The target is the SAM domain of Polyhomeotic-proximal, a chromatin protein from Drosophila melanogaster.

Target sequence: WSVDDVSNFIRELPGCQDYVDDFIQQEIDGQALLLLKEKHLVNAMGMKLGPALKIVAKVESIKEV

The site spans several helices and their connecting loops, and the binder is an antibody Fv.

Starting design: VH: EVQLVESGGGLVQPGRSLRLSCTASGFTFRLKLISWVRQAPGKGLEWVAEILTKNNDYHTEYAESVKGRFTISRDDSKSIVYLQMNSLRTEDTALYYCTREGLGISYSQPVVVLVLDVWGKGTTVTVSS VL: DIQMTQSPSSVSASVGDRVTITCRASQSVGLHLNWYQQKPGKAPKLLIYAASSLQSGVPSRFSGSGSGTDFTLTISSLQPEDFASYFCQQSESDPVTFGGGTKVEME

Modelled complex:
Amino acid sequence: WSVDDVSNFIRELPGCQDYVDDFIQQEIDGQALLLLKEKHLVNAMGMKLGPALKIVAKVESIKEV
Amino acid sequence: EVQLVESGGGLVQPGRSLRLSCTASGFTFRLKLISWVRQAPGKGLEWVAEILTKNNDYHTEYAESVKGRFTISRDDSKSIVYLQMNSLRTEDTALYYCTREGLGISYSQPVVVLVLDVWGKGTTVTVSS
Amino acid sequence: DIQMTQSPSSVSASVGDRVTITCRASQSVGLHLNWYQQKPGKAPKLLIYAASSLQSGVPSRFSGSGSGTDFTLTISSLQPEDFASYFCQQSESDPVTFGGGTKVEME
């Protein structure tokens, strides 16, 4: 996924529109998205812990069959 | 242009108070964790305090050396972080930096780490009788 | 708190020298180890993150290595602008902690 693909993914998640610009500015592509943990999302992007955990869990489910 | 600019430092006697300000520009301030780090003359760096965002209820943490005496706060509408320093001691004498927490992404390892990616120029606090 | 021990505290060196600085953590920090450069009168600047990854704009003469508890910063051929203080910092565990610093100065 490109940075634009990731930004669209985040934009479509409920309650995550505020974070889209920072994903673009930090150039988060599909590879970086797979490495992000909730601590990164909370501390560096200001995300609430609940949504951060859901994003991490959703990304982990995409890695698995 | 991403900037952090500190102000409010000065010379004070022990037991007195000062309030430092850190003004941010060039980024979405309300979504960033901000910290204070200090450096005593000729010494190393010491983390002092941090404040999270509104989404984390503005949660704060403090170094043991300042807990109960220092209070970090933020005003997202003005893009300012404050450090209220009460009951100042001579060992609080230092250059105080405002910093932003960001990401370091390493694809080769692979790993993502937290870094202090933006630093202000610092404001000097001297506590002397 | 994770204690970071940095050595040496100072190095006298000449332009062209190879300079090696070490950083030891009191417990494992994995790869969550950063290096900052601080020139006299200036704020610290991120130099290396994740033990070995160079921040954008950092010359290739700088390299980092290590994992767990033992880390090394190397300047392969010292330049005049490299006379500065260098600090390691762990970001594995809260609170973040810094090494005591290494001052690299002209012989």

Numbering is sequential along each chain. Binder residues carry the prefix VH or VL, and unprefixed residues belong to the target, whose site lies roughly between Y19 and L49. All structures and binding effects described here come from computation rather than experiment. Each design is built on and compared with the current lead, initially the starting Fv.

Design 1 is VH N55D + VH L103I. The asparagine hydrogen-bonds to Y19 and the G46 backbone and rests against K48, while the leucine contacts Q26, H40 and A44. The design ranks worse. No reliable binding mode emerges, so the loss cannot be traced to either position.

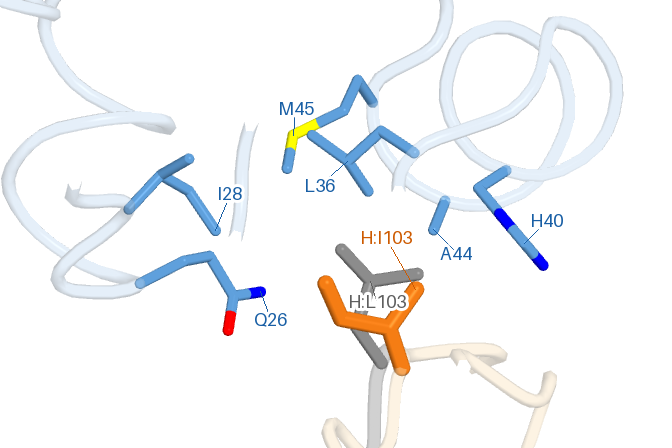
VH L103I near Q26, H40 and A44, with the old side chain gray, the new one orange and target residues blue. In every panel, a dashed line is a polar contact in that particular model; the discussion ignores those that don't recur across predictions.

Design 2, VH L103T + VH V112H, changes the same leucine and a valine lying against L35, L36 and H40. The pair is predicted to be harmful. Its placement is uncertain, but two polar side chains plausibly suit this largely nonpolar surface poorly.

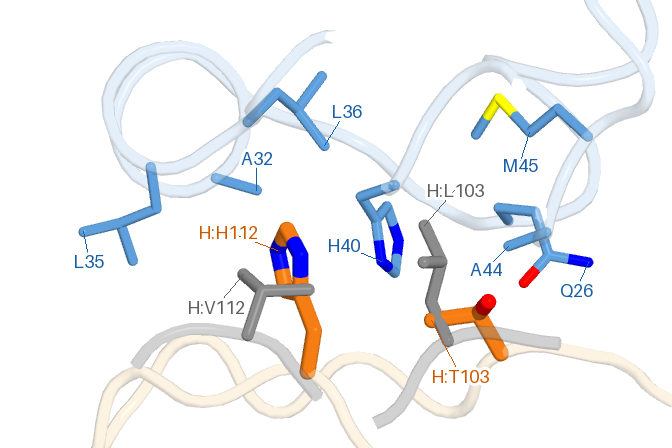
VH V112H and VH L103T with L35, L36, H40 and A44.

In design 3, VH E101M + VH V112I, that valine changes along with a glutamate that grazes N43 and A44. This ranks better and becomes the current lead. The methionine packs against A44, the isoleucine keeps the valine's contacts, including a backbone hydrogen bond to H40, and VH L103 gains M45, although VH L114 loses K39. Fuller nonpolar packing may explain the gain.

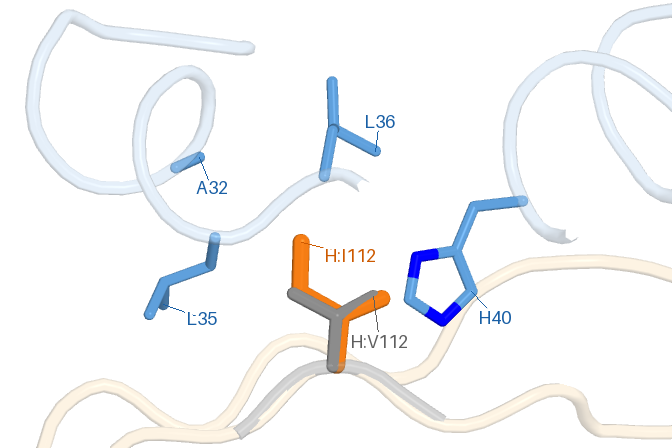
VH V112I beside A32, L35, L36 and H40.

Design 4 introduces VH L31I + VH Y107R. The leucine touches Y19 and shares a backbone hydrogen bond with G46; the tyrosine hydrogen-bonds to D29 and covers Q31 and A32. The result ranks worse, and the complex is too uncertain to show why.

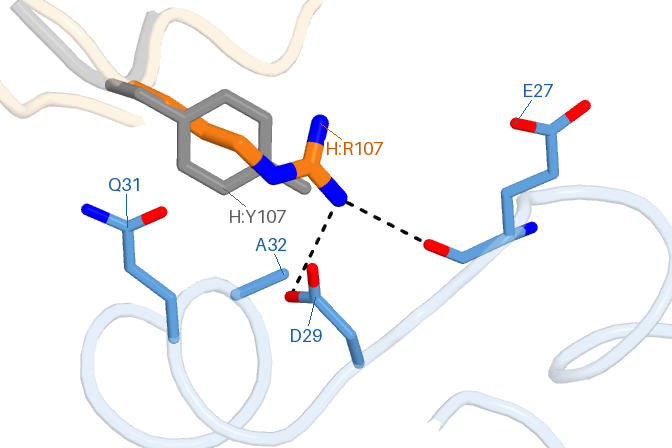
VH Y107R with E27, D29, Q31 and A32.

Design 5, VH F29L + VH L31K, replaces that leucine and a phenylalanine with no consistent target contact. It is predicted to be harmless but brings no gain and is not kept. The lysine forms a salt bridge with D22 and a hydrogen bond to the D18 backbone. VH K32 loses its own bridge to D22, so one lysine may simply displace the other.

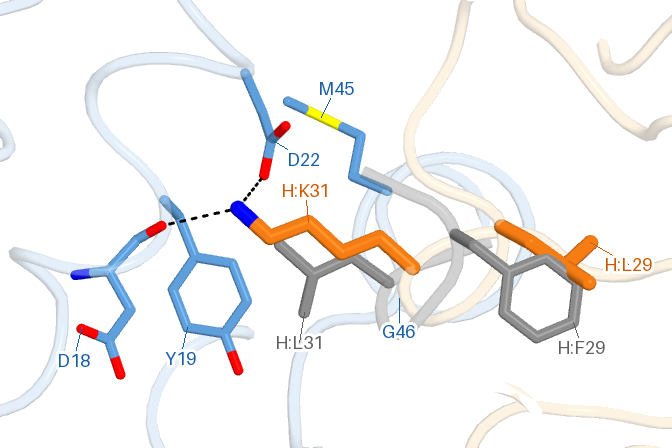
VH L31K and VH F29L with D18, Y19, D22 and G46.

Design 6 combines VH T53L + VH P110M, at a threonine just reaching G46 and a proline resting on L35. It ranks far worse and yields no dependable structure. Crowding near G46 or loss of the proline's constraint on CDR-H3 could be responsible.

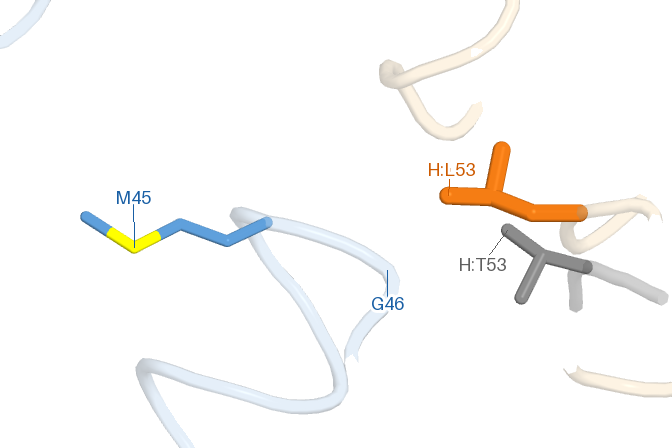
VH T53L near M45 and G46.

Design 7, VH M101E + VL V96I, reverts the methionine on A44 and alters a valine lacking stable contact. The combination is predicted to be harmful. The glutamate hydrogen-bonds to N43 and VL D94 gains a salt bridge with K39, but VH L103 loses M45. The added polar contacts may not compensate for reduced packing around A44 and M45.

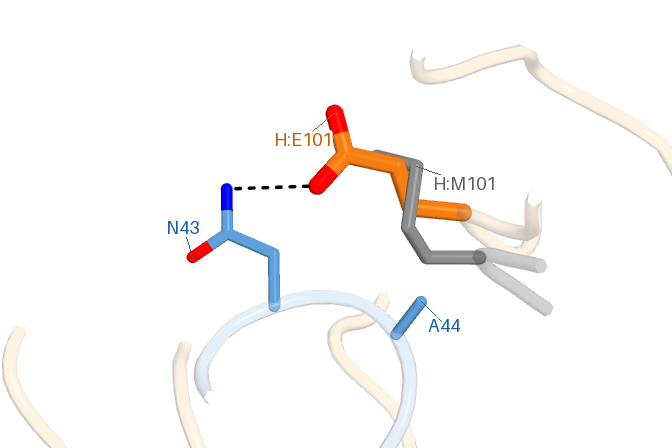
VH M101E beside N43 and A44.

In design 8, VH K32N + VH Y107M, the substitutions fall on a lysine that engages D22 and the A44 backbone, and on the tyrosine bonded to D29. This ranks far worse. The complex cannot be modelled reliably, though removing partners for two acidic residues is a plausible cause.

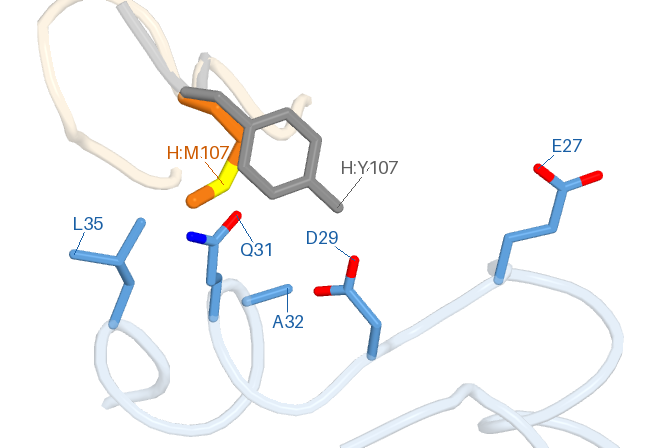
VH Y107M with D29, Q31 and A32.

Design 9 is VH R30E + VH V113T. The arginine forms a salt bridge with D18, and the valine brushes H40. The ranking is essentially unchanged, and the current lead stands. The threonine remains marginal and the glutamate finds no steady partner, suggesting that the D18 bridge contributes little.

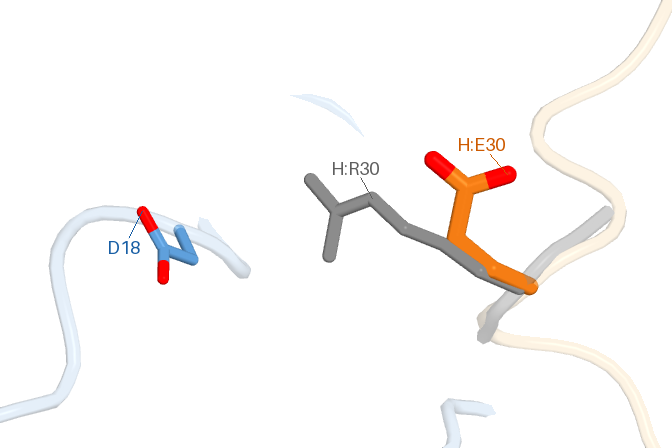
VH R30E and D18.

Design 10, VH L31K + VL H32N, changes the leucine on Y19 and a histidine at the edge of K39. The pair is predicted to be helpful, and both are carried forward. The lysine again takes D22 from VH K32, the asparagine hardly reaches K39, and VH L114 gains A44. Because the lysine made the same contacts without benefit in design 5, its accompanying substitution may matter, although the contacts do not show how.

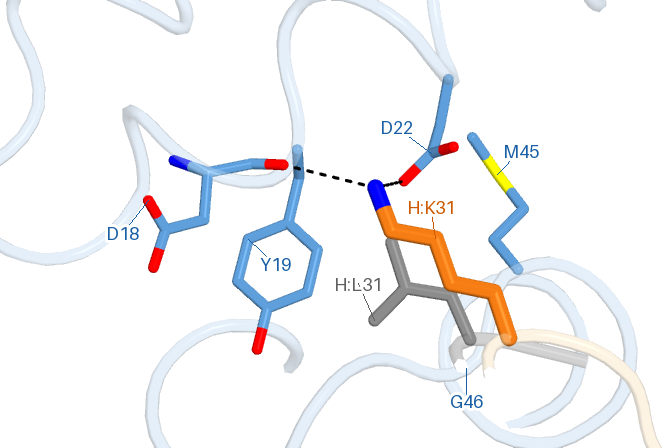
VH L31K among D18, Y19, D22 and G46.

Design 11 makes VH N56I + VH P110V, replacing the proline on L35 and an asparagine loosely adjoining V42 and M47 to L49. It ranks far worse. The isoleucine packs against V42 and K48, but the valine scarcely meets L35 and VH L114 loses A44. As in design 6, the proline may be needed to shape the loop.

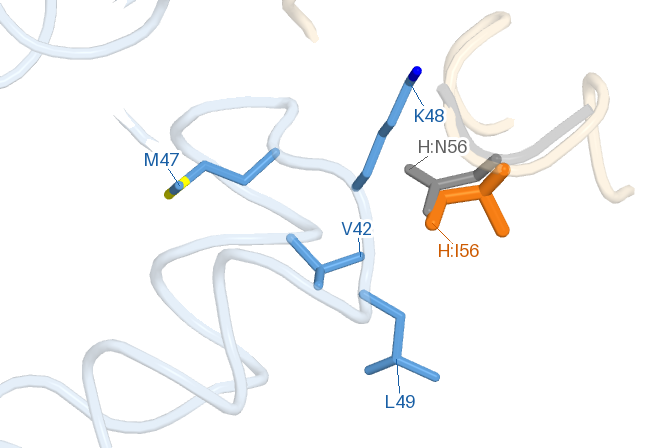
VH N56I with V42, M47, K48 and L49.

Design 12, VH L33H + VH N55D, alters a leucine against N43 and the asparagine bonded to Y19 and G46. The predicted effect is harmful. Although the histidine adds hydrogen bonds to V42 and N43, the aspartate loses the G46 bond and sits near D18, and VH L103 loses M45. Repulsion between the two aspartates may contribute.

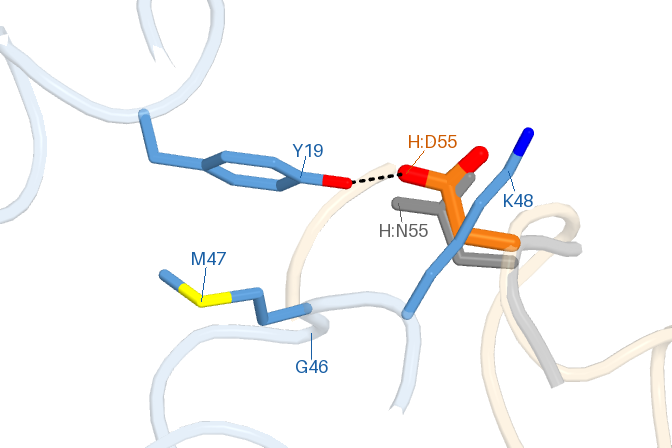
VH N55D near Y19, G46 and K48.

Design 13, VH K31L + VH D57G, replaces the lysine paired with D22 and an aspartate without lasting contact. It ranks about the same and is not adopted. The leucine returns to Y19 and VH K32 recovers D22, so the two arrangements appear interchangeable.

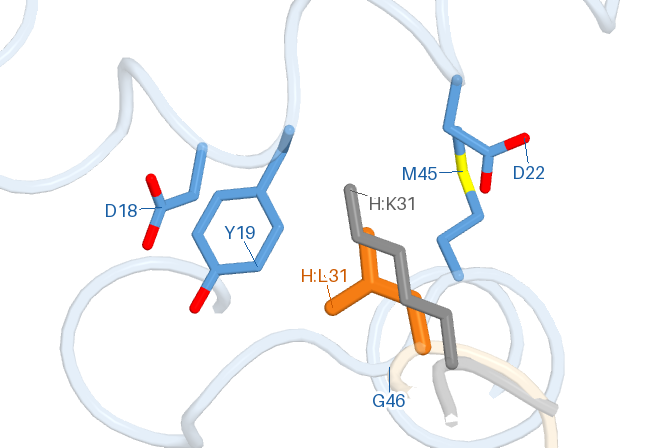
VH K31L with D18, Y19 and D22.

In design 14, VH V113T + VL S91F, the original residues only skim H40 and K39, respectively. The design ranks worse. Both replacements stay peripheral, but VH K31 and VH K32 lose hydrogen bonds to the G46 and A44 backbones, and VH I112 loses A32. Since design 9 tolerated the threonine, the bulky phenylalanine is the likelier cause.

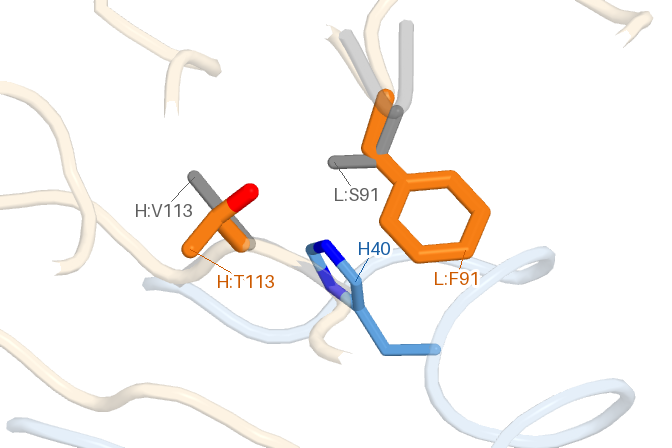
VH V113T and VL S91F with H40.

Design 15, VH G102Y + VH L103Q, changes a glycine in slight contact with A44 and the leucine against H40, A44 and M45. It is predicted to be very harmful, with no trustworthy binding mode. Together with designs 1 and 2, this suggests a preference for the leucine, though it was never changed alone.

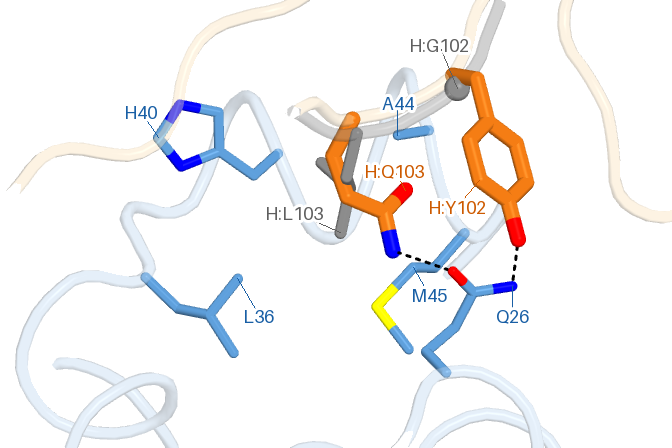
VH L103Q and VH G102Y near Q26, H40, A44 and M45.

Design 16 is VH N55F + VL D94Y, at the asparagine bonded to Y19 and G46 and an aspartate bordering N43. It ranks far worse. The phenylalanine retains only the K48 contact, and the tyrosine remains marginal. A ring cannot supply the amide's hydrogen bonds, which may account for the drop.

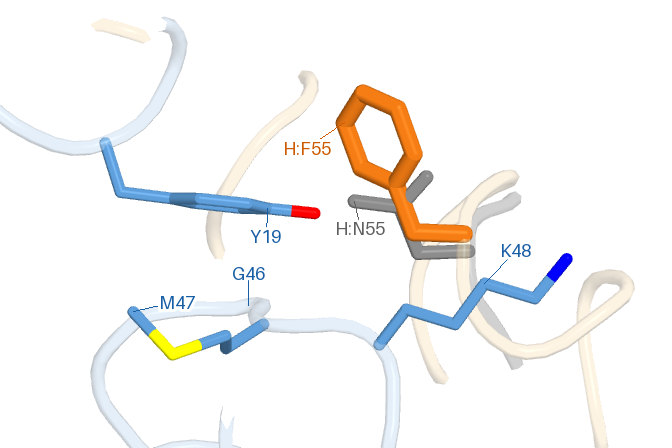
VH N55F with Y19, G46 and K48.

Design 17, VH L52N + VH G102N, replaces a leucine grazing V42 and N43 and the glycine near A44. It ranks better and becomes the current lead. The asparagines hydrogen-bond to N43 and Q26, respectively, and VH L103 regains Q26. These amide pairings seem to outweigh the contacts lost between VH N55 and Y19, and between VH L114 and both N43 and A44.

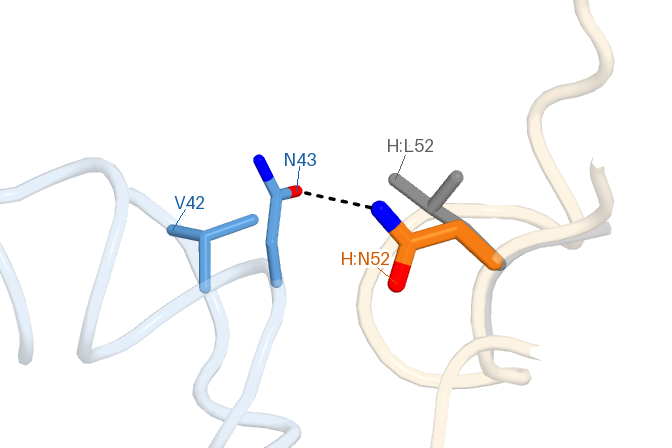
VH L52N beside V42 and N43.

Design 18, VH Y107R + VH I112V, changes the tyrosine on D29, Q31 and A32 and the isoleucine on A32, L35, L36 and H40. The pair is predicted to be harmless, without improving on the current lead. The arginine forms a salt bridge with D29 and hydrogen bonds to Q31 and the E27 backbone, perhaps offsetting the loss of A32 packing at both positions.

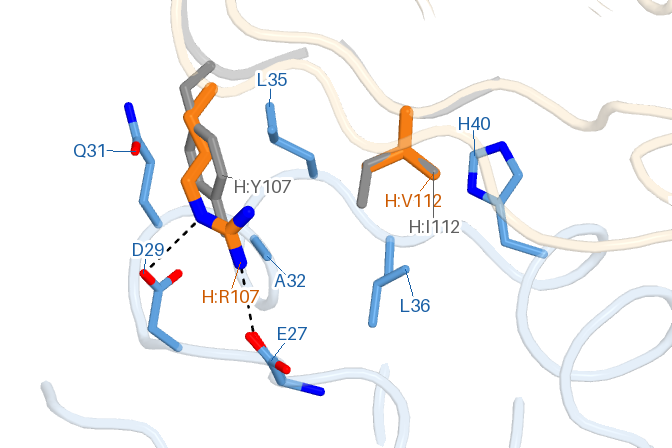
VH I112V and VH Y107R with E27, D29, A32, L35 and H40.

The best overall is design 17, carrying VH L31K + VH L52N + VH E101M + VH G102N + VH V112I + VL H32N. It ranks far better than the start, and its interface is predicted with moderate confidence.

Final design: VH: EVQLVESGGGLVQPGRSLRLSCTASGFTFRKKLISWVRQAPGKGLEWVAEINTKNNDYHTEYAESVKGRFTISRDDSKSIVYLQMNSLRTEDTALYYCTRMNLGISYSQPVIVLVLDVWGKGTTVTVSS VL: DIQMTQSPSSVSASVGDRVTITCRASQSVGLNLNWYQQKPGKAPKLLIYAASSLQSGVPSRFSGSGSGTDFTLTISSLQPEDFASYFCQQSESDPVTFGGGTKVEME

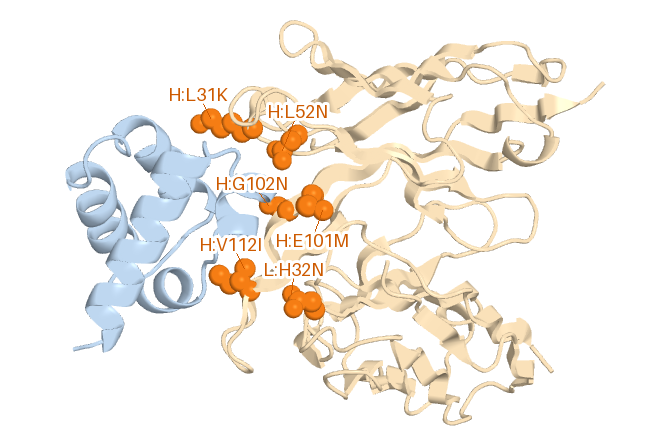
The final complex, with the target pale blue, the binder pale orange and side chains that differ from the start as orange spheres.

Against this target, the predictions favor a nonpolar CDR-H3 core: leucine at VH 103 against H40, A44 and M45, proline at VH 110 on L35, isoleucine or valine at VH 112 over L35 and L36, and probably methionine at VH 101. Around it, they favor asparagines at VH 52, VH 55 and VH 102 for N43, the G46 backbone and Q26, a lysine at VH 31 or VH 32 for D22, and tyrosine or possibly arginine at VH 107 for D29. They disfavor replacing the core leucine or proline, aspartate or phenylalanine at VH 55, and probably added bulk at VL 91. Because substitutions were made in pairs, these preferences for individual positions remain inferences.